Our target is a ZAD domain-containing protein from aphids of the tribe Aphidini: MPQRVMSDDMVVPINYLDLCRICLAEDHLSDILMFGETSIQWIKDIKTYFNVQLQFNDHKSTKLCRRCINKIESWRRDMRYAVNSQIIIDFFDRRVQSEMGINVEED

Our starting binder is an antibody Fv: VH: QVQLVQSGAEVKKPGASVKVSCKASGYTFTEEVVSWVRQAPGQGLEWMGWIFFNLGITNYAQKLQGRVTMTTDTSTSTAYMELRSLRSDDTAVYYCARYYDTDGDSKYLWGRGTLVTVSS VL: DIQMTQSPSSVSASVGDRVTITCRASQGIYEKLAWYQQKPGKAPKLLIYAADILESGVPSRFSGSGSGTDFTLTISSLQPEDFATYYCQQTWMSPKTFGGGTKVEIK

Predicted complex (target, then binder):
């Protein structure tokens, strides 16, 4: 179970700005604001995929670990596959409608 | 029409500095990165660095550290690249390029280039 | 720094030929690779980004493939206007290095 338990006994680590923004990992961190064009895309992806709003100057970690970056990149690849599949599905649908004698007016 | 308009060609002597401008035309720079790339005559493309337009965060090629400064002017939608202590091997066409997004596409728009000639 | 090794350095081909250009990164860059076409005296023109996404307005005879370290640009049927030099660029991390270029000459 991946849920975290908060308690009043928690101590803020000195390195809390050097934790993965998503999973609190300490190893293999990249500062995602230092990737130029990719940084812009990742801020959008982090909001979409993880539902985390990472903002400039929000005073929180801007780091992600390799595992979390791999998840975003894998997710983007899967989304592209899905979009391409819809093109094929739309072709199949038009063919089925034509074979049933349905006059499909294309927009 | 969206374009990047670069400053005109320049002739410089060794040891001088040059500042090339790159102005957005037909739109205003926003949350985007401007990259600078140069190409010496008959040579390939060399990445120089990038700047976050609104934030001013920069990253420079290591070989240019200490000689290059990239800046922006948000009020005029203009990015600048200054190269100091010019040498003859800095003779090149200097390009600016920006990332833009068109409904899910990640694309570059390139300026037409600025020829900088360094000769004694 | 990530080194980009592009091959061949030049190719002579006839109109209608299939041309393949390869680019190898010295370390994994996911799909963060762009392909450019440059004609003499002109700025580079983006053909393909994210390894295999065709830029709007680029003819469908151009295609890209690859992920990780090995990438390919293919021109399925060479046209006279395809005489140019082609560059790959890794867009994963700074410095965002270019390949050495491939000059395509039409016989």
């Amino acid at each position: 179970m991946p849920q975290r338990v908060m308690s009043d006994d928690m101590v803020v680590p000195i390195n809390y700005l050097d934790l993965c923004r998503i999973c609190l990992a300490e190893d293999h961190l990249s500062d995602i604001l230092m990737f130029g064009e990719t940084s812009i895309q990742w801020i959008k992806d982090i909001k979409t995929y993880f539902n985390v709003q990472l903002q400039f100057n929000d005073h929180k970690s801007t780091k992600l670990c390799r595992r979390c970056i791999n998840k975003i990149e894998s997710w983007r690849r899967d989304m592209r596959y899905a979009v391409n599949s819809q093109i094929i599905i739309d072709f199949f649908d038009r063919r089925v409608q034509s074979e049933m004698g349905i006059n499909v007016e294309e927009d | 029409q969206v374009q990047l308009v670069q400053s005109g060609a320049e002739v410089k002597k060794p040891g001088a500095s040059v500042k090339v401008s790159c102005k957005a035309s037909g739109y205003t720079f926003t949350e985007e990165v401007v990259s600078w790339v140069r190409q010496a005559p008959g040579q390939g493309l060399e990445w120089m660095g990038w700047i976050f337009f609104n934030l001013g965060i920069t990253n420079y090629a290591q070989k240019l550290q200490g000689r290059v400064t990239m800046t922006t002017d948000t009020s005029t939608s203009t990015a600048y690249m200054e190269l100091r202590s010019l040498r003859s091997d800095d003779t090149a066409v200097y390009y600016c390029a920006r990332y833009y997004d068109t409904d899910g596409d990640s694309k570059y728009l390139w300026g037409r280039g600025t020829l900088v000639t360094v000769s004694s | 720094d990530i080194q980009m090794t592009q091959s061949p350095s030049s190719v002579s081909a006839s109109v209608g030929d299939r041309v393949t250009i390869t680019c190898r990164a010295s370390q994994g860059i996911y799909e963060k690779l762009a392909w450019y076409q440059q004609k003499p005296g002109k700025a580079p023109k983006l053909l393909i980004y994210a390894a295999d996404i065709l830029e709007s307005g680029v003819p469908s005879r151009f295609s890209g493939s690859g992920s990780g370290t090995d990438f390919t640009l293919t021109i399925s049927s060479l046209q006279p206007e395809d005489f140019a030099t082609y560059y790959c660029q890794q867009t994963w991390m700074s410095p965002k290095t270019f390949g050495g270029g491939t000059k395509v000459e039409i016989k």

Residues are numbered sequentially along each chain. H: and L: mark the antibody's heavy and light chains, and residues without a prefix belong to the target. Nothing here is measured: the structures are predicted, and every effect on binding is a model's judgment of the interface.

Let's look at the site. A loop bearing Met34, Phe35 and Gly36 runs into a helix carrying Glu37, Ile40 and Lys44, with Phe56 on another loop nearby. The heavy chain covers much of this surface. The light chain also reaches Phe35 and Glu37, and extends to a largely polar helical stretch that presents Ile69, Asn70, Glu73, Arg76, Arg77 and Arg80. Each variant is built on, and compared with, the best design so far, which we'll call the incumbent.

We begin with H:L55H, in CDR-H2, and it gives a better predicted binder. The leucine rests against Phe56, and so does the histidine, while nearby H:Ile57 now touches Phe56 too. An imidazole ring may be the better partner for that aromatic side chain, or it may help the loop settle around it. This variant becomes the incumbent.

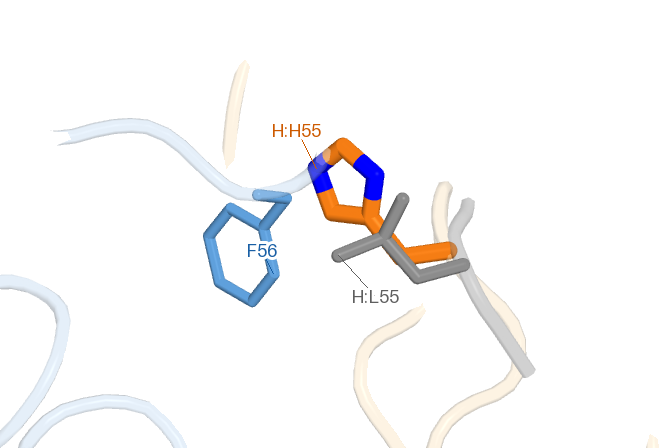
H:L55H beside Phe56, with the old side chain in gray, the new one in orange and the target in blue. These views use one predicted model apiece and draw its polar contacts as dashes; the discussion ignores those that don't recur across predictions.

H:V33R, in CDR-H1, is predicted to be severely damaging. The valine fits against Gly36, Glu37 and Ile40, but with arginine the model cannot place the antibody reliably. You might hope for a salt bridge to Glu37, yet a long, charged side chain probably cannot be accommodated so close to the target's backbone. We keep the incumbent.

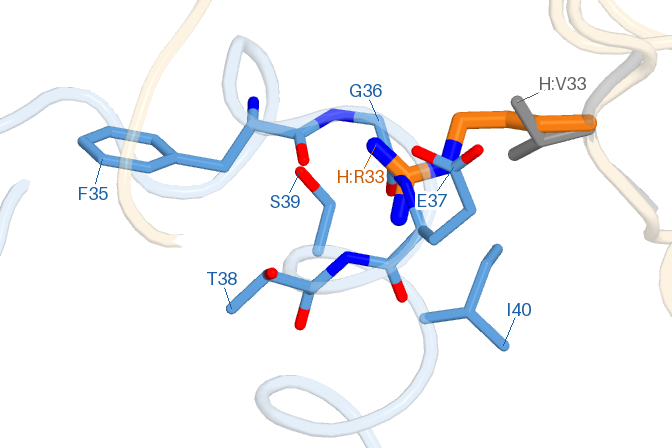
H:V33R laid onto the earlier design's pose, with target residues Phe35 through Ile40.

In CDR-H3, H:Y99D brings a large predicted loss. The tyrosine lies against Glu37 and Ile40, and the aspartate variant yields no trustworthy arrangement of the complex. A plausible reading is that it removes nonpolar surface from Ile40 while putting a negative charge beside Glu37. The mutation is dropped.

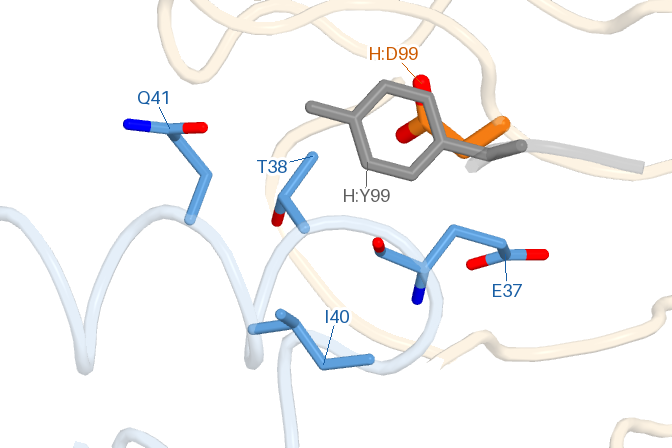
H:Y99D with Glu37, Thr38, Ile40 and Gln41.

Over in CDR-L1, the L:K32H variant is expected to be a stronger binder. The lysine makes a hydrogen bond to Gln41 and a salt bridge to Glu73, but it also holds its positive charge near Arg76. Histidine, shorter and mostly neutral, leans on Glu73 and hydrogen-bonds to it. Escaping the repulsion from Arg76 seems to outweigh the lost salt bridge. We carry both histidines forward.

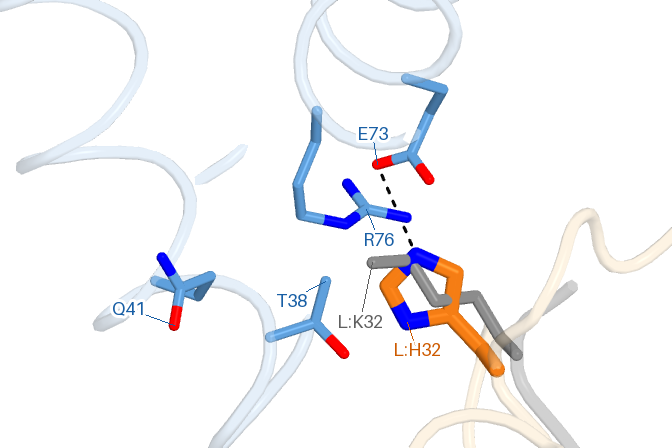
L:K32H among Thr38, Gln41, Glu73 and Arg76.

Now a pair, H:V33L/L:W92F, which produces a predicted gain. H:Leu33 keeps the valine's contacts with Gly36 and Glu37 but leaves Ile40. In CDR-L3, the tryptophan touches Trp42, Ile69 and Glu73, whereas the smaller phenylalanine sits against Phe35 and Trp42. Meanwhile L:Tyr30 loses its packing against Asn70. Both positions stay hydrophobic, so a better fit of shapes is plausible, though we cannot say which mutation is responsible. Both join the incumbent.

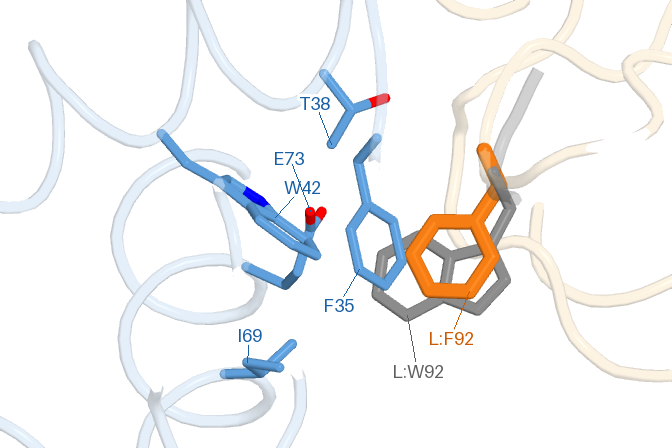
L:W92F with Phe35, Thr38, Trp42, Ile69 and Glu73.

H:W50V/L:K96Y makes a far poorer predicted binder. The CDR-H2 tryptophan spreads across Met34, Phe35 and Gly36, where valine finds no lasting contact. In CDR-L3, the lysine hydrogen-bonds to the backbone of Phe35 and pairs with the charge of Glu37. Tyrosine bonds to the backbone of Phe35 and Gly36 and lies against Phe35, but the salt bridge is gone. H:Glu31 also loses touch with Phe56, and H:Phe52 with Ile40. The missing indole, the missing charge or both could be to blame, and neither mutation is kept.

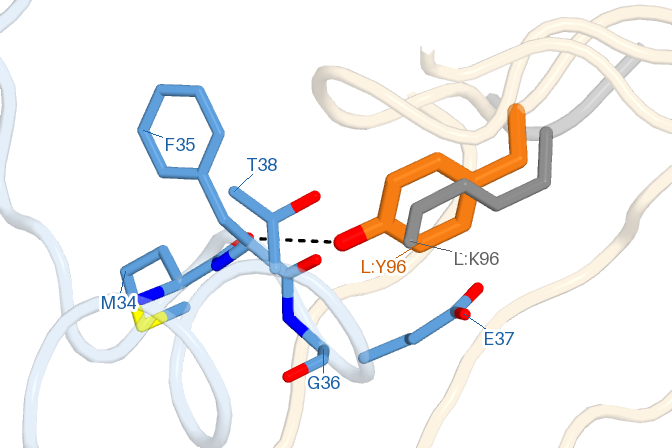
L:K96Y beside target residues Met34 through Thr38.

With H:N59Y/H:Y99L, predicted binding is about unchanged. The CDR-H2 asparagine rests on Met34, which the incoming tyrosine only grazes, and L:Phe92 loses contact with Phe35. H:Leu99, however, still covers Glu37 and Ile40. Set beside the aspartate result, this suggests that position 99 needs nonpolar bulk and can do without a ring. The incumbent stands.

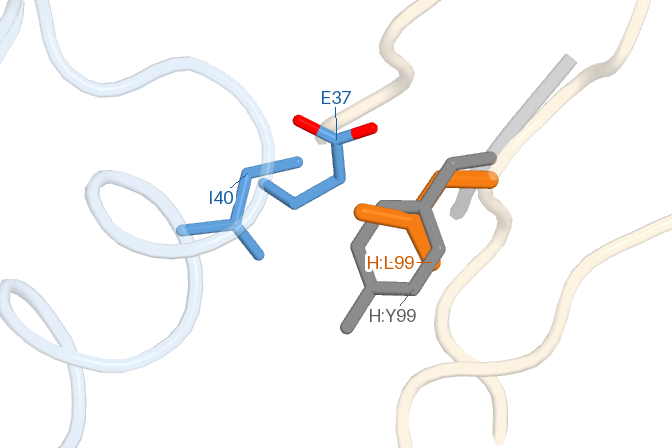
H:Y99L with Glu37 and Ile40.

L:I53V, in CDR-L2, is predicted to be tolerated, with no gain. Isoleucine lies against Arg80, and valine, one carbon smaller, hardly reaches it. That packing apparently contributes little, and we stay with isoleucine.

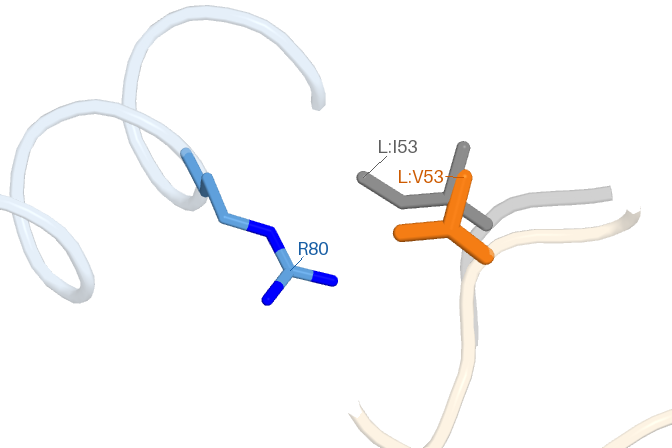
L:I53V next to Arg80.

Back in CDR-L1, L:Y30K leaves the antibody less likely to bind, by the model. The tyrosine lies along Ile69 and Glu73 and hydrogen-bonds to Asn70. Lysine preserves a bond to Asn70 but gives up the packing. In addition, L:His32 loses a hydrogen bond that it makes to Arg76 in the incumbent, and L:Phe92 parts from Phe35. Reaching Asn70 is apparently not enough, so the tyrosine stays.

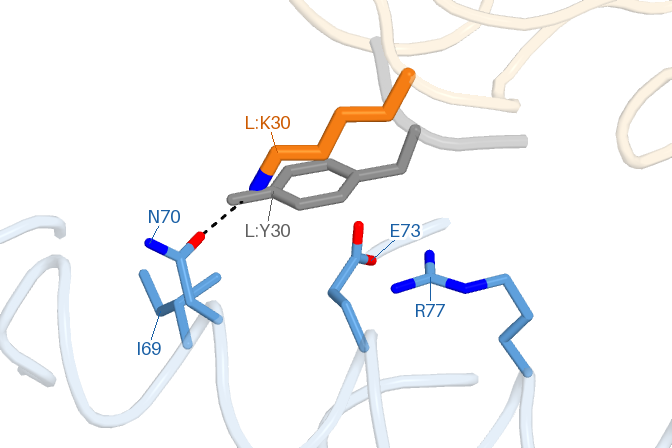
L:Y30K with Ile69, Asn70, Glu73 and Arg77.

At the same position, L:Y30G is expected to give a weaker binder. With no side chain, the contacts with Ile69 and Asn70 disappear and only a faint touch on Glu73 remains. L:Phe92 again loses Phe35. Glycine adds neither charge nor bulk, so the cost probably comes from removing the tyrosine, perhaps along with a looser loop. We set it aside.

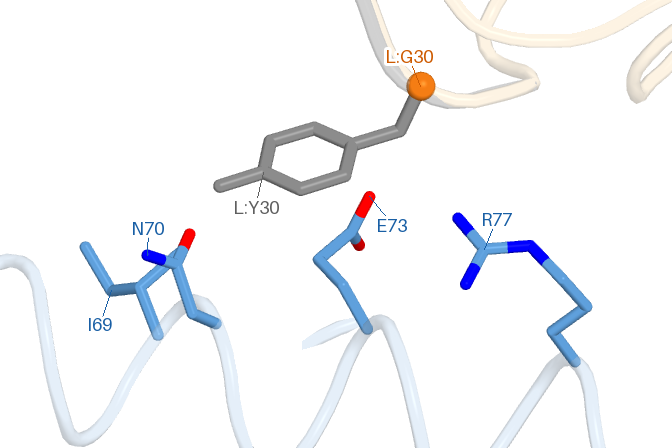
L:Y30G facing Ile69, Asn70, Glu73 and Arg77.

L:I53E comes out roughly level with the incumbent as a predicted binder. Isoleucine's packing against Arg80 is exchanged for a salt bridge to the same residue. That sounds attractive, but an ion pair has to compete with water, which may cancel the benefit here. The glutamate is not adopted.

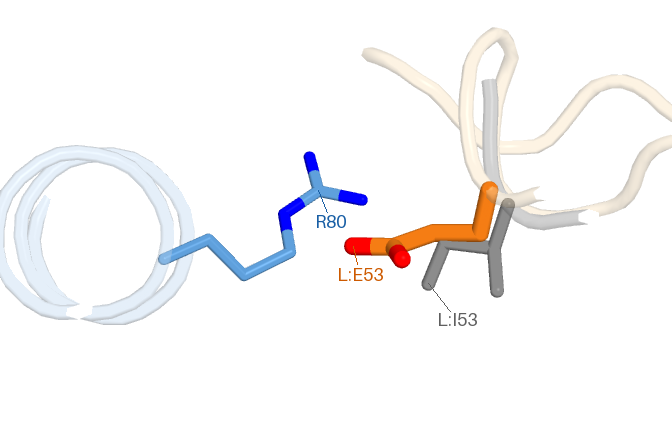
L:I53E beside Arg80.

Next door, L:D52E makes no appreciable difference to predicted binding. Aspartate already forms a salt bridge with Arg80, and the longer glutamate keeps it while adding some packing. Either acid seems to serve, and the incumbent retains aspartate.

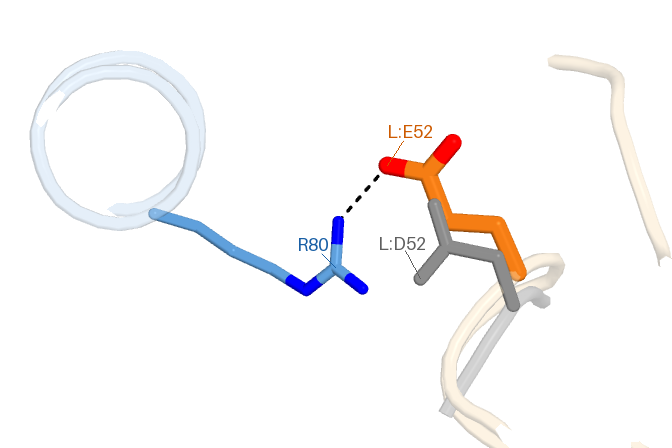
L:D52E with Arg80.

H:Y108I, in CDR-H3, is predicted to be neutral. The tyrosine touches Glu37 and hydrogen-bonds to it, while isoleucine has no consistent contact with the target. The contacts don't explain why this costs so little, although Glu37 does have other partners, including L:Lys96. We keep the tyrosine.

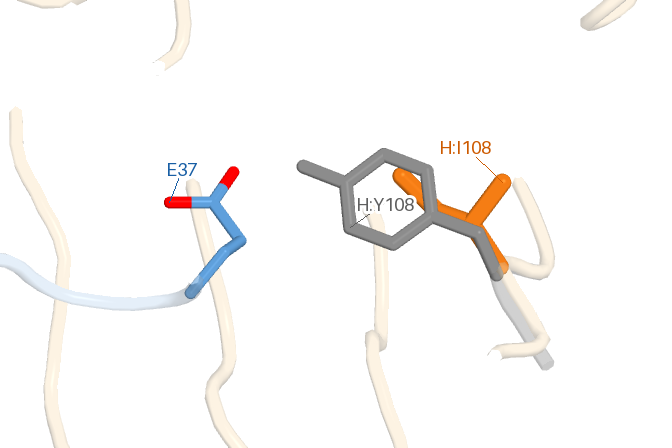
H:Y108I near Glu37.

The pair H:Y99F/L:E31D is expected to bind about as well as the incumbent. Phenylalanine covers Glu37 and Ile40 just as tyrosine does, suggesting that the hydroxyl is dispensable. In CDR-L1, shortening the acid moves its salt bridge from Arg77 to Arg76, and it remains near the like charge of Glu73. The chemistry is much the same on both sides, and neither mutation goes forward.

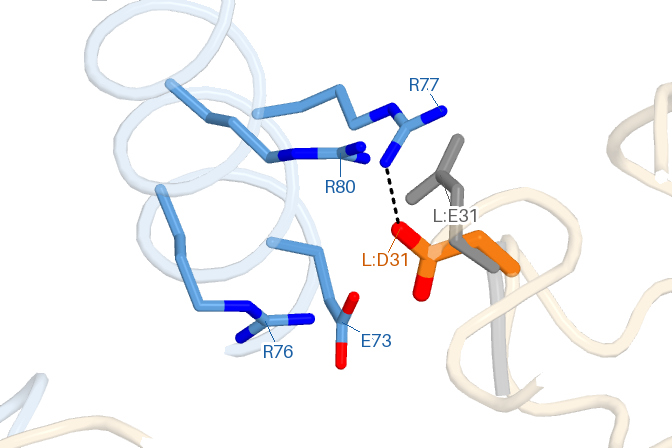
L:E31D among Glu73, Arg76, Arg77 and Arg80.

For L:Y30V, the predicted loss is large. In place of tyrosine's packing on Ile69 and Glu73 and its bond to Asn70, valine merely brushes Glu73 and Arg77. The bond from L:His32 to Arg76 goes, as does the contact between L:Phe92 and Phe35. As with lysine and glycine, the missing ring is a likely cause, though the contacts don't clearly show why valine fares worse than either. The incumbent holds.

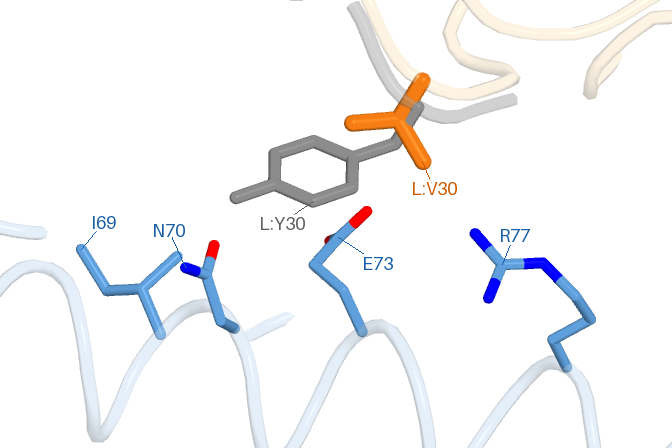
L:Y30V with Ile69, Asn70, Glu73 and Arg77.

That makes our best design H:V33L/H:L55H/L:K32H/L:W92F, a far better predicted binder than the start, with a confidently modelled interface. Here is its sequence: VH: QVQLVQSGAEVKKPGASVKVSCKASGYTFTEELVSWVRQAPGQGLEWMGWIFFNHGITNYAQKLQGRVTMTTDTSTSTAYMELRSLRSDDTAVYYCARYYDTDGDSKYLWGRGTLVTVSS VL: DIQMTQSPSSVSASVGDRVTITCRASQGIYEHLAWYQQKPGKAPKLLIYAADILESGVPSRFSGSGSGTDFTLTISSLQPEDFATYYCQQTFMSPKTFGGGTKVEIK

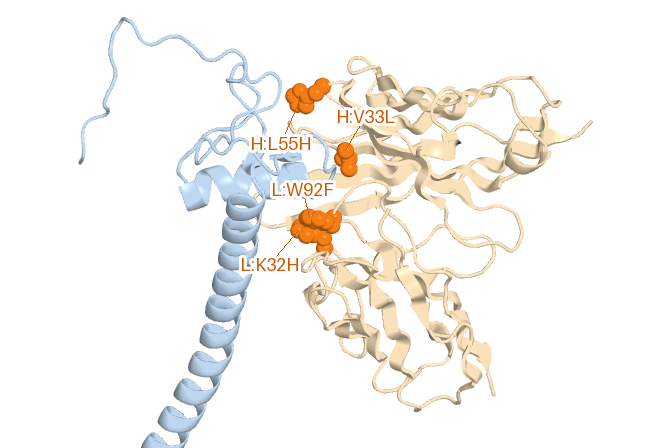
The whole final complex, with the target in pale blue, the binder in pale orange and the side chains that differ from the start as orange spheres.

So what does this target want from a binder? Around Gly36, Glu37 and Ile40, the predictions favor hydrophobic side chains: leucine or valine at H:33, and tyrosine, phenylalanine or leucine at H:99. They favor keeping H:Trp50 across the loop from Met34 to Gly36 together with L:Lys96 on Glu37, although those two are tested only jointly. The same caution applies to H:Leu33 and L:Phe92, which are favored as a pair. Against Phe56, histidine is preferred to leucine at H:55.

Along the polar helix, the predictions favor tyrosine at L:30, where it both packs and hydrogen-bonds, and histidine over lysine at L:32, between the opposite charges of Glu73 and Arg76. There is more freedom at L:52 and L:53 near Arg80, and at L:31, H:59 and H:108, where the substitutions we've seen change little. What the predictions tell us to avoid is arginine at H:33 or aspartate at H:99, giving up H:Trp50 and L:Lys96 together, and trading the ring of L:Tyr30 for a small or flexible residue.